Reading a minibinder interface on a SnoaL-like protein

The starting design is a 76-residue minibinder that lays two helices against a SnoaL-like domain-containing protein from Bacillota. The first helix spans a strand and neighbouring loops of the target, while the second meets one of those loops and the C-terminal stretch. Nothing here was tested at the bench: all structures and effects on binding are a model's predictions.

Target sequence, possibly one domain of the protein: MLTKLPQPVDAFFHAANGPDPDAFIANFTNNAILIDGAHEYSGINAIKEWSETDVFAAKVKYEVTNTVQRNQEIVVTARVDGNFDKTGLPDPLMLDHHFIIKEGKISRLTVQISKTSN

Starting binder: NNETIEELERKIEIIEAIFFFLLRLHRYLKKLAEEKGSKEAEELIEILRPILKEVMKMLMEAIKEANKKKEEEANQ

Predicted starting complex, target first:
Amino acid sequence: MLTKLPQPVDAFFHAANGPDPDAFIANFTNNAILIDGAHEYSGINAIKEWSETDVFAAKVKYEVTNTVQRNQEIVVTARVDGNFDKTGLPDPLMLDHHFIIKEGKISRLTVQISKTSN
Amino acid sequence: NNETIEELERKIEIIEAIFFFLLRLHRYLKKLAEEKGSKEAEELIEILRPILKEVMKMLMEAIKEANKKKEEEANQ
């Protein structure tokens, strides 16, 4: 059980909350894959574009509530809020972030409605 | 219900994918209504709103059922 987040994962949330877009994208490998719900963003440029709308323009804030290591993944549950349309979303919005780390950077991130907070 | 944990997890995956597709559609329609004044988009938004709520309810219920079954198997 993790007591502290690995550096790129901690830096991810810190940069998102800053906000600091340059520091945010620096945490990913060039060929990283982000899956946000059912949509795949492949490569650092696509992830940067995703972050511009879905993180920074929406002024999203993350509050980490739980961290678990499962096999090769680090699963971080965070409460997510911001200036986005809340229609159909649960309140609070709890998302599970499944990180795979390679060479000290995020190589894969999958974001899903939390399965562990029910 | 006789669904296995694997079957429930696949069901969750499908429902969640449907939910996020509908959410993206809803956001696109709101953009059309705001930017283009589309009356068709406004009508679709109102149809989609209760569907989004019902699909999220289905998702949360499926998650709850899967967690319950995992707890039952862990206690055996």
């Amino acid at each position: 059980m993790l007591t502290k987040l690995p550096q790129p994962v901690d830096a991810f949330f810190h940069a998102a909350n800053g906000p600091d877009p340059d520091a945010f994208i620096a945490n990913f490998t060039n060929n990283a894959i982000l899956i946000d719900g059912a949509h795949e963003y492949s490569g650092i440029n696509a992830i940067k574009e995703w972050s511009e709308t879905d993180v920074f323009a929406a002024k999203v804030k993350y509050e980490v509530t739980n961290t678990v290591q499962r096999n090769q993944e680090i699963v971080v549950t965070a409460r997510v809020d911001g200036n986005f349309d809340k229609t159909g979303l649960p309140d609070p919005l709890m998302l599970d972030h499944h990180f795979i780390i390679k060479e000290g950077k995020i190589s894969r991130l999958t974001v899903q409605i939390s399965k562990t907070s029910n | 219900n006789n669904e296995t944990i694997e079957e429930l997890e696949r069901k969750i995956e499908i429902i969640e994918a449907i939910f996020f597709f509908l959410l993206r559609l809803h956001r696109y329609l709101k953009k059309l209504a705001e930017e283009k004044g589309s009356k068709e988009a406004e009508e679709l938004i109102e149809i989609l709103r209760p569907i989004l709520k019902e699909v999220m309810k289905m998702l949360m219920e499926a998650i709850k059922e899967a967690n319950k079954k995992k707890e039952e198997e862990a206690n055996q």

Each variant makes one substitution in the binder and is compared with the reference, the best design so far.

What does E to N at position 16 do? E16 rests against target Q112 and I113, hydrogen-bonds to the I113 backbone and forms a salt bridge with K115. By the model, the variant is far less likely to bind, and it has no reliable placement. Asparagine is shorter and neutral, so it probably cannot maintain these polar links.

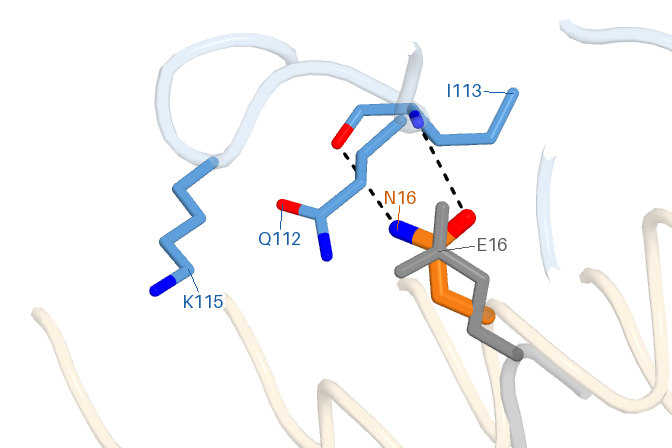
E to N at position 16 near Q112, I113 and K115, with the old side chain gray, the new one orange and target residues blue. Only one of the repeated predictions is pictured each time, with dashes for its possible hydrogen bonds; some don't hold up in repeat predictions, and the text doesn't count them.

How does A to D at position 17 fare? A17 only grazes target A38. The model rates this variant less likely to bind. D17 keeps the same faint contact, so the contacts do not explain the drop.

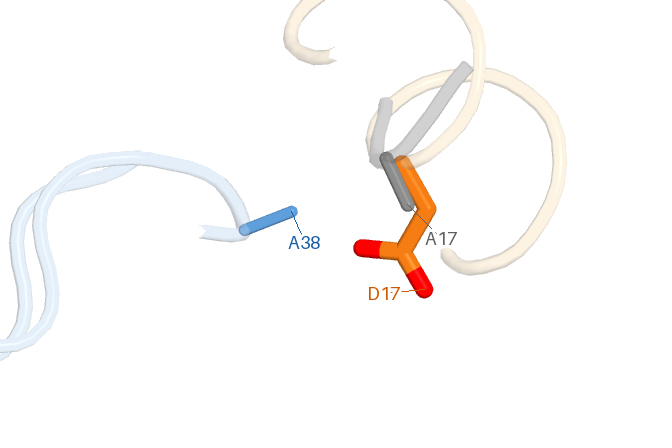
A to D at position 17, beside target A38.

What follows from F to L at position 19? F19 lies against target G88 and L89. Binding becomes far less likely in the prediction, and the binder's position is uncertain. Leucine is also hydrophobic, but may lack the broad face needed to cover this loop.

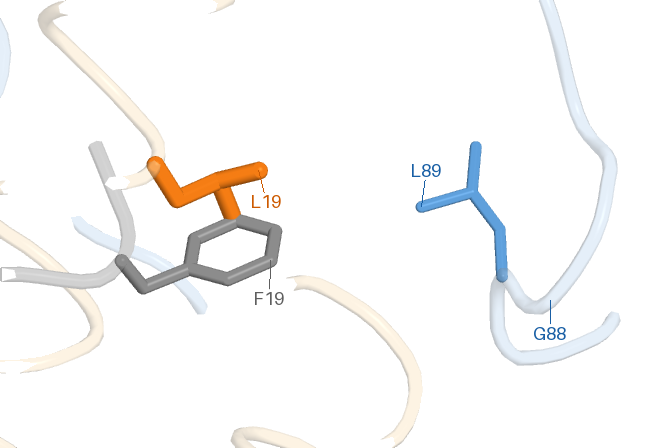
F to L at position 19, with target G88 and L89.

And F to M at position 20? F20 sits against target G37 and I113. This variant is far less likely to bind, by the model, which finds no dependable arrangement. A flexible chain may be a poor substitute for a rigid ring bridging loop and strand.

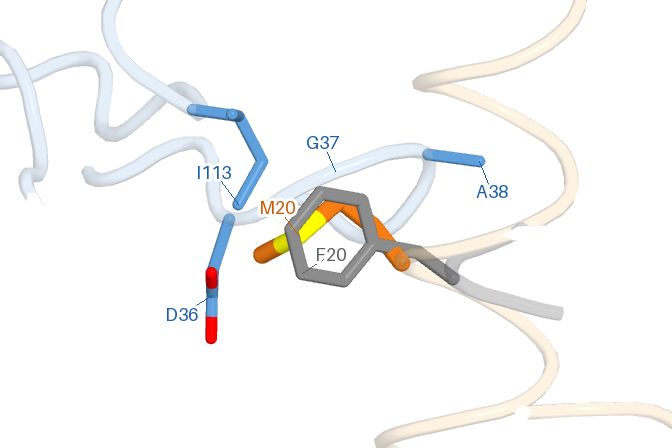
F to M at position 20, among target D36, G37, A38 and I113.

What about F to I at position 20, replacing the same ring between target G37 and I113? The model again makes binding far less likely and cannot seat the binder with confidence. Short, branched isoleucine probably cannot span the gap.

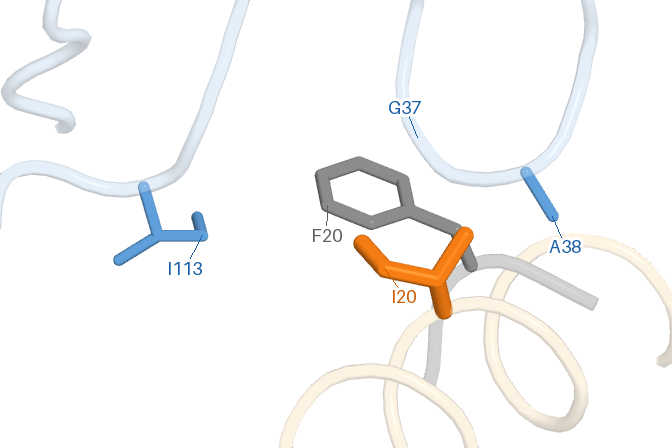
F to I at position 20, with target G37, A38 and I113.

How does the second helix respond to L to F at position 52? L52 brushes target T87 and G88. The variant is predicted to be far less likely to bind, with no trustworthy pose. The larger ring may crowd the loop or the binder's own helices.

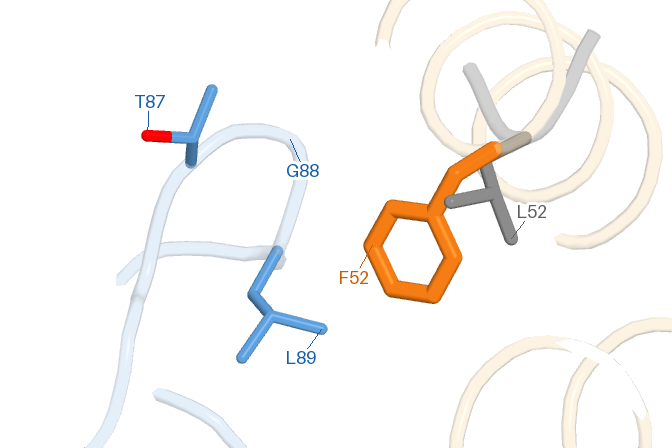
L to F at position 52, near target T87, G88 and L89.

What comes of I to L at position 63? I63 nestles against target K115 and N118. By the model, binding is far less likely, and the docking is unresolved. The two side chains are the same size, which suggests that shape matters here.

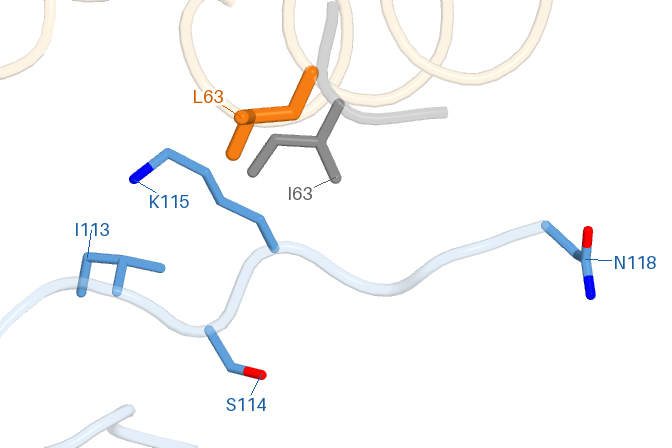
I to L at position 63, with target I113, S114, K115 and N118.

Where does I to M at position 63 lead, at that same contact with target K115 and N118? The model judges it far less likely to bind and settles on no clear placement. Methionine is greasy but unbranched, and may not reproduce isoleucine's compact surface.

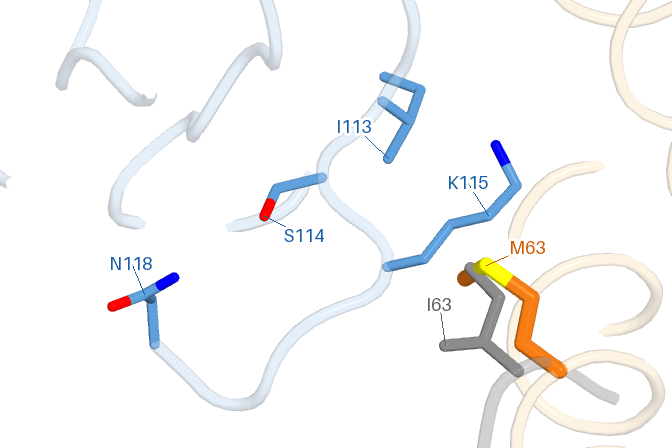
I to M at position 63, with target I113, S114, K115 and N118.

And I to T at position 63, again replacing the residue against target K115 and N118? This too is far less likely to bind in the model, with an uncertain pose. Threonine branches like isoleucine but is smaller and polar, so the site seems to need both shape and hydrophobic bulk.

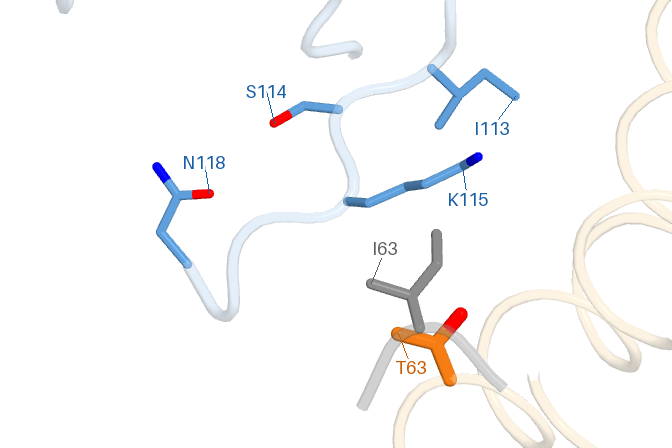
I to T at position 63, with target I113, S114, K115 and N118.

What happens with E to W at position 16? The glutamate contacts target Q112 and bonds to I113 and K115. Predicted binding is far less likely, and no convincing complex emerges. Tryptophan, like asparagine, lacks the negative charge, and its bulk may add crowding.

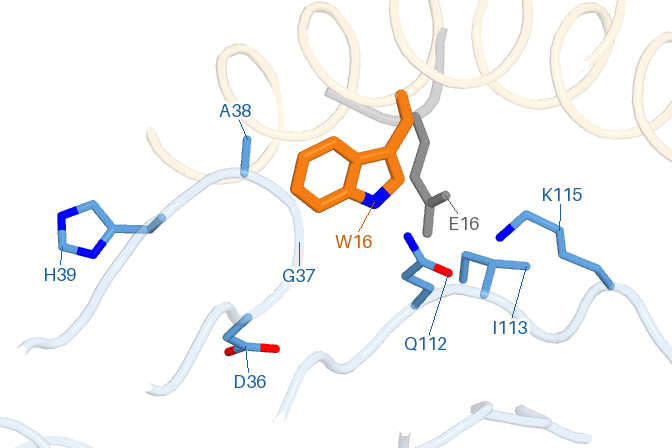
E to W at position 16, laid onto the earlier design's pose, with target residues including Q112, I113 and K115.

How does F to L at position 20 compare? The original ring touches target G37 and I113. The variant is less likely to bind, by the model, though the drop is milder than with methionine or isoleucine. L20 keeps G37 but loses I113, and binder E16 loses its contacts with target Q112 and I113, including the backbone hydrogen bond. The ring may therefore help hold its neighbour against the strand.

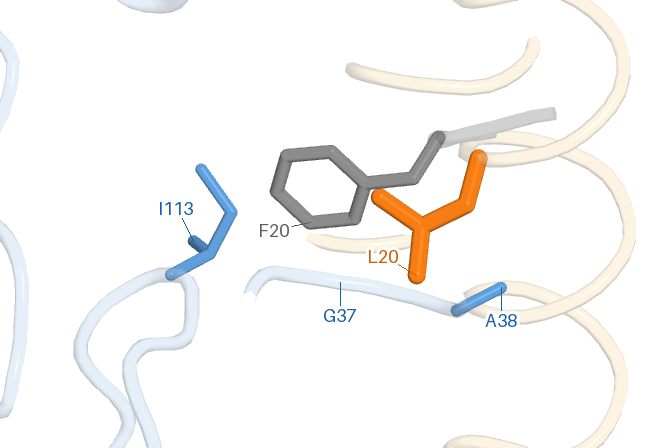
F to L at position 20, with target G37, A38 and I113.

What is the effect of E to N at position 13? E13 has no consistent contact with the target. The model finds this variant more likely to bind, and it becomes the reference. N13 lightly touches target Q112, and binder R24 gains a hydrogen bond to the target G37 backbone. A neutral amide may suit the glutamine, or allow the helix to settle slightly differently.

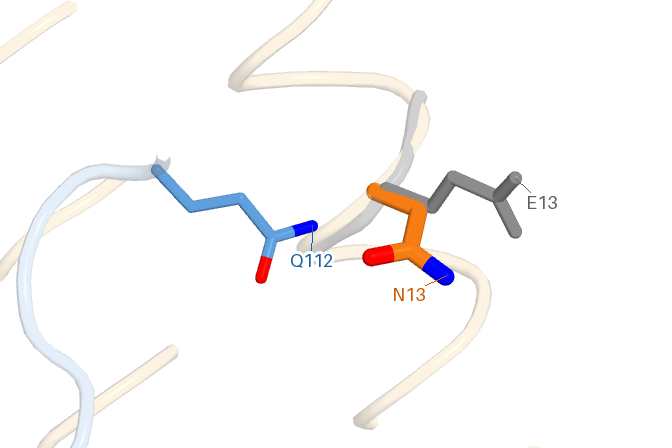
E to N at position 13, beside target Q112.

With N13 in place, what does A to D at position 17 do? The alanine still just skims target A38. Binding is again less likely, by the model. D17 skims the same residue, leaving the cause unclear.

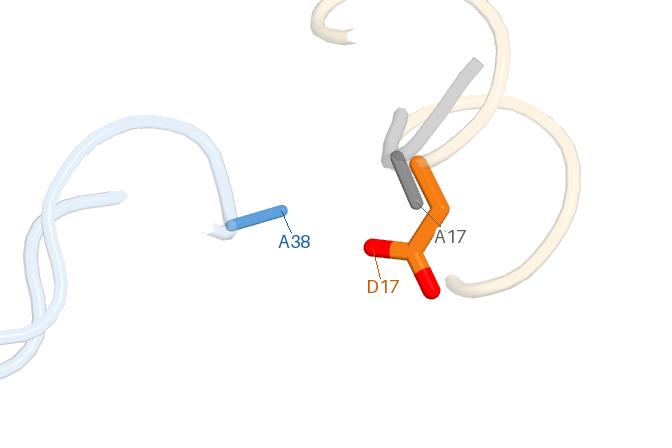
A to D at position 17 in the N13 design, beside target A38.

What about L to Y at position 23? L23 makes only glancing contact with target T87 and L89. This variant is predicted to be more likely to bind and takes over as the reference, carrying N13 along. Y23 lies against target D85 and L89 and hydrogen-bonds to the D85 backbone. Binder H26 gains a hydrogen bond to D85, while binder K30 no longer presses against it. Tyrosine probably suits this loop by combining a nonpolar ring with a hydroxyl that reaches the backbone.

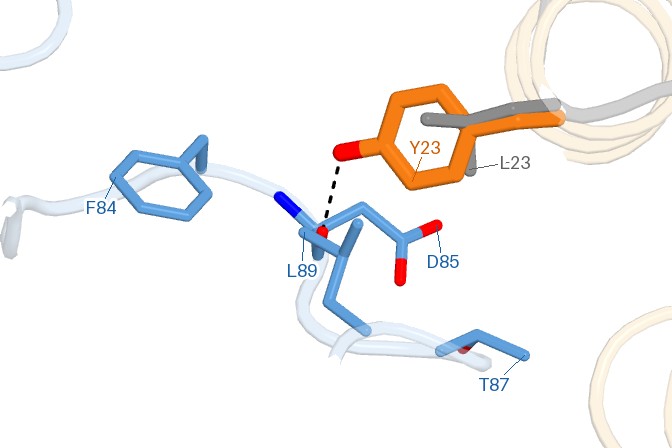
L to Y at position 23, with target F84, D85, T87 and L89.

How does M to Y at position 56 turn out? M56 fits against target P90 and I113. By the model, the variant is far less likely to bind, and its placement is unreliable. A stiff ring with a polar tip may not fit where methionine can bend between nonpolar neighbours.

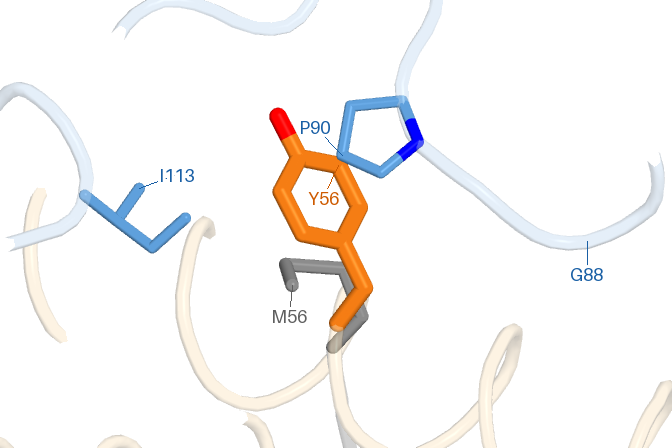
M to Y at position 56, with target G88, P90 and I113.

With both N13 and Y23 present, how does A to D at position 17 fare? A17 remains at the fringe of target A38. The model rates the variant about as likely to bind, so the reference stays. D17 makes the same light contact. Its earlier cost may depend on the rest of the interface, though the contacts do not show how.

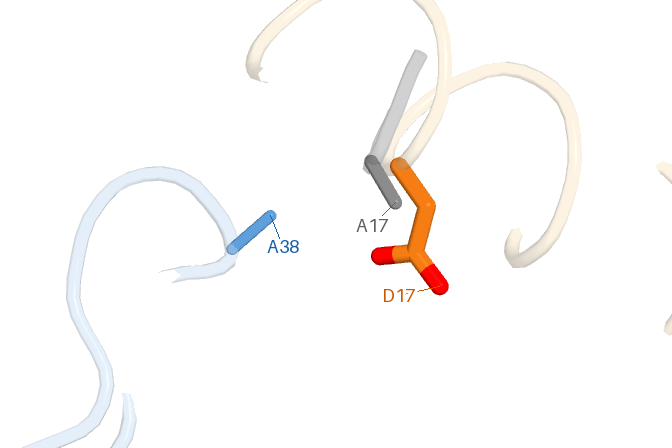
A to D at position 17 in the N13 and Y23 design, beside target A38.

What does R to T at position 49 do? R49 has only a faint contact with target T87. The predicted likelihood of binding is about unchanged, and the reference is kept. T49 touches T87 just as lightly, suggesting that the arginine's length and charge contribute little.

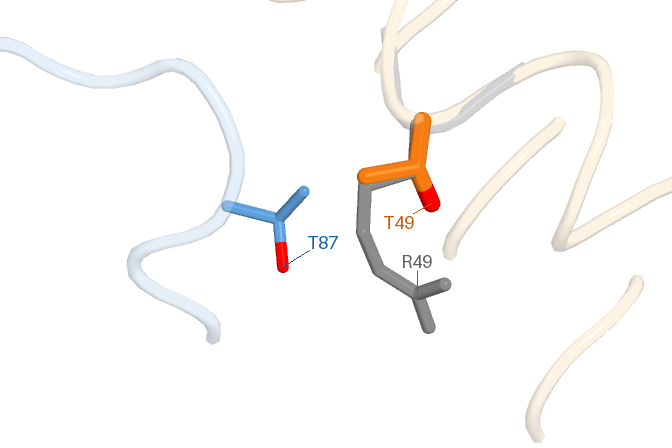
R to T at position 49, beside target T87.

The best design combines E to N at position 13 with L to Y at position 23. By the model, it is far more likely to bind than the start. Its interface is confidently predicted, and here N13 hydrogen-bonds to target Q112.

Final binder: NNETIEELERKINIIEAIFFFLYRLHRYLKKLAEEKGSKEAEELIEILRPILKEVMKMLMEAIKEANKKKEEEANQ

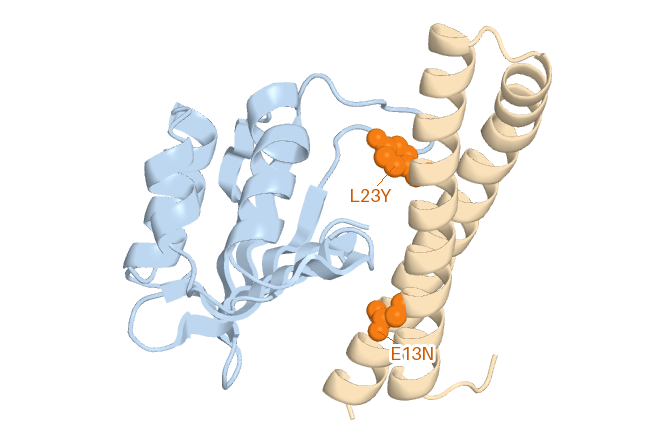
The final complex, with the target pale blue, the binder pale orange and the side chains that differ from the start as orange spheres.

For this target, the predictions favor a close-fitting nonpolar patch with well-placed polar partners. Along the target's Q112 to K115 stretch, they favor glutamate at binder position 16 for charge and backbone bonding, asparagine at 13 beside Q112, and isoleucine at 63 against K115. Around target G37, G88, L89, P90 and I113, they favor phenylalanines at binder positions 19 and 20 and a flexible methionine at 56. At target D85, they favor the binder's Y23, accompanied by H26 and K30, although those two were never varied.

The predictions argue against replacing E16, trading the binder's F19 or F20 for aliphatic side chains, adding rings at 52 or 56, or swapping I63 even for a close relative. Aspartate at 17 and threonine at 49 offer no predicted gain.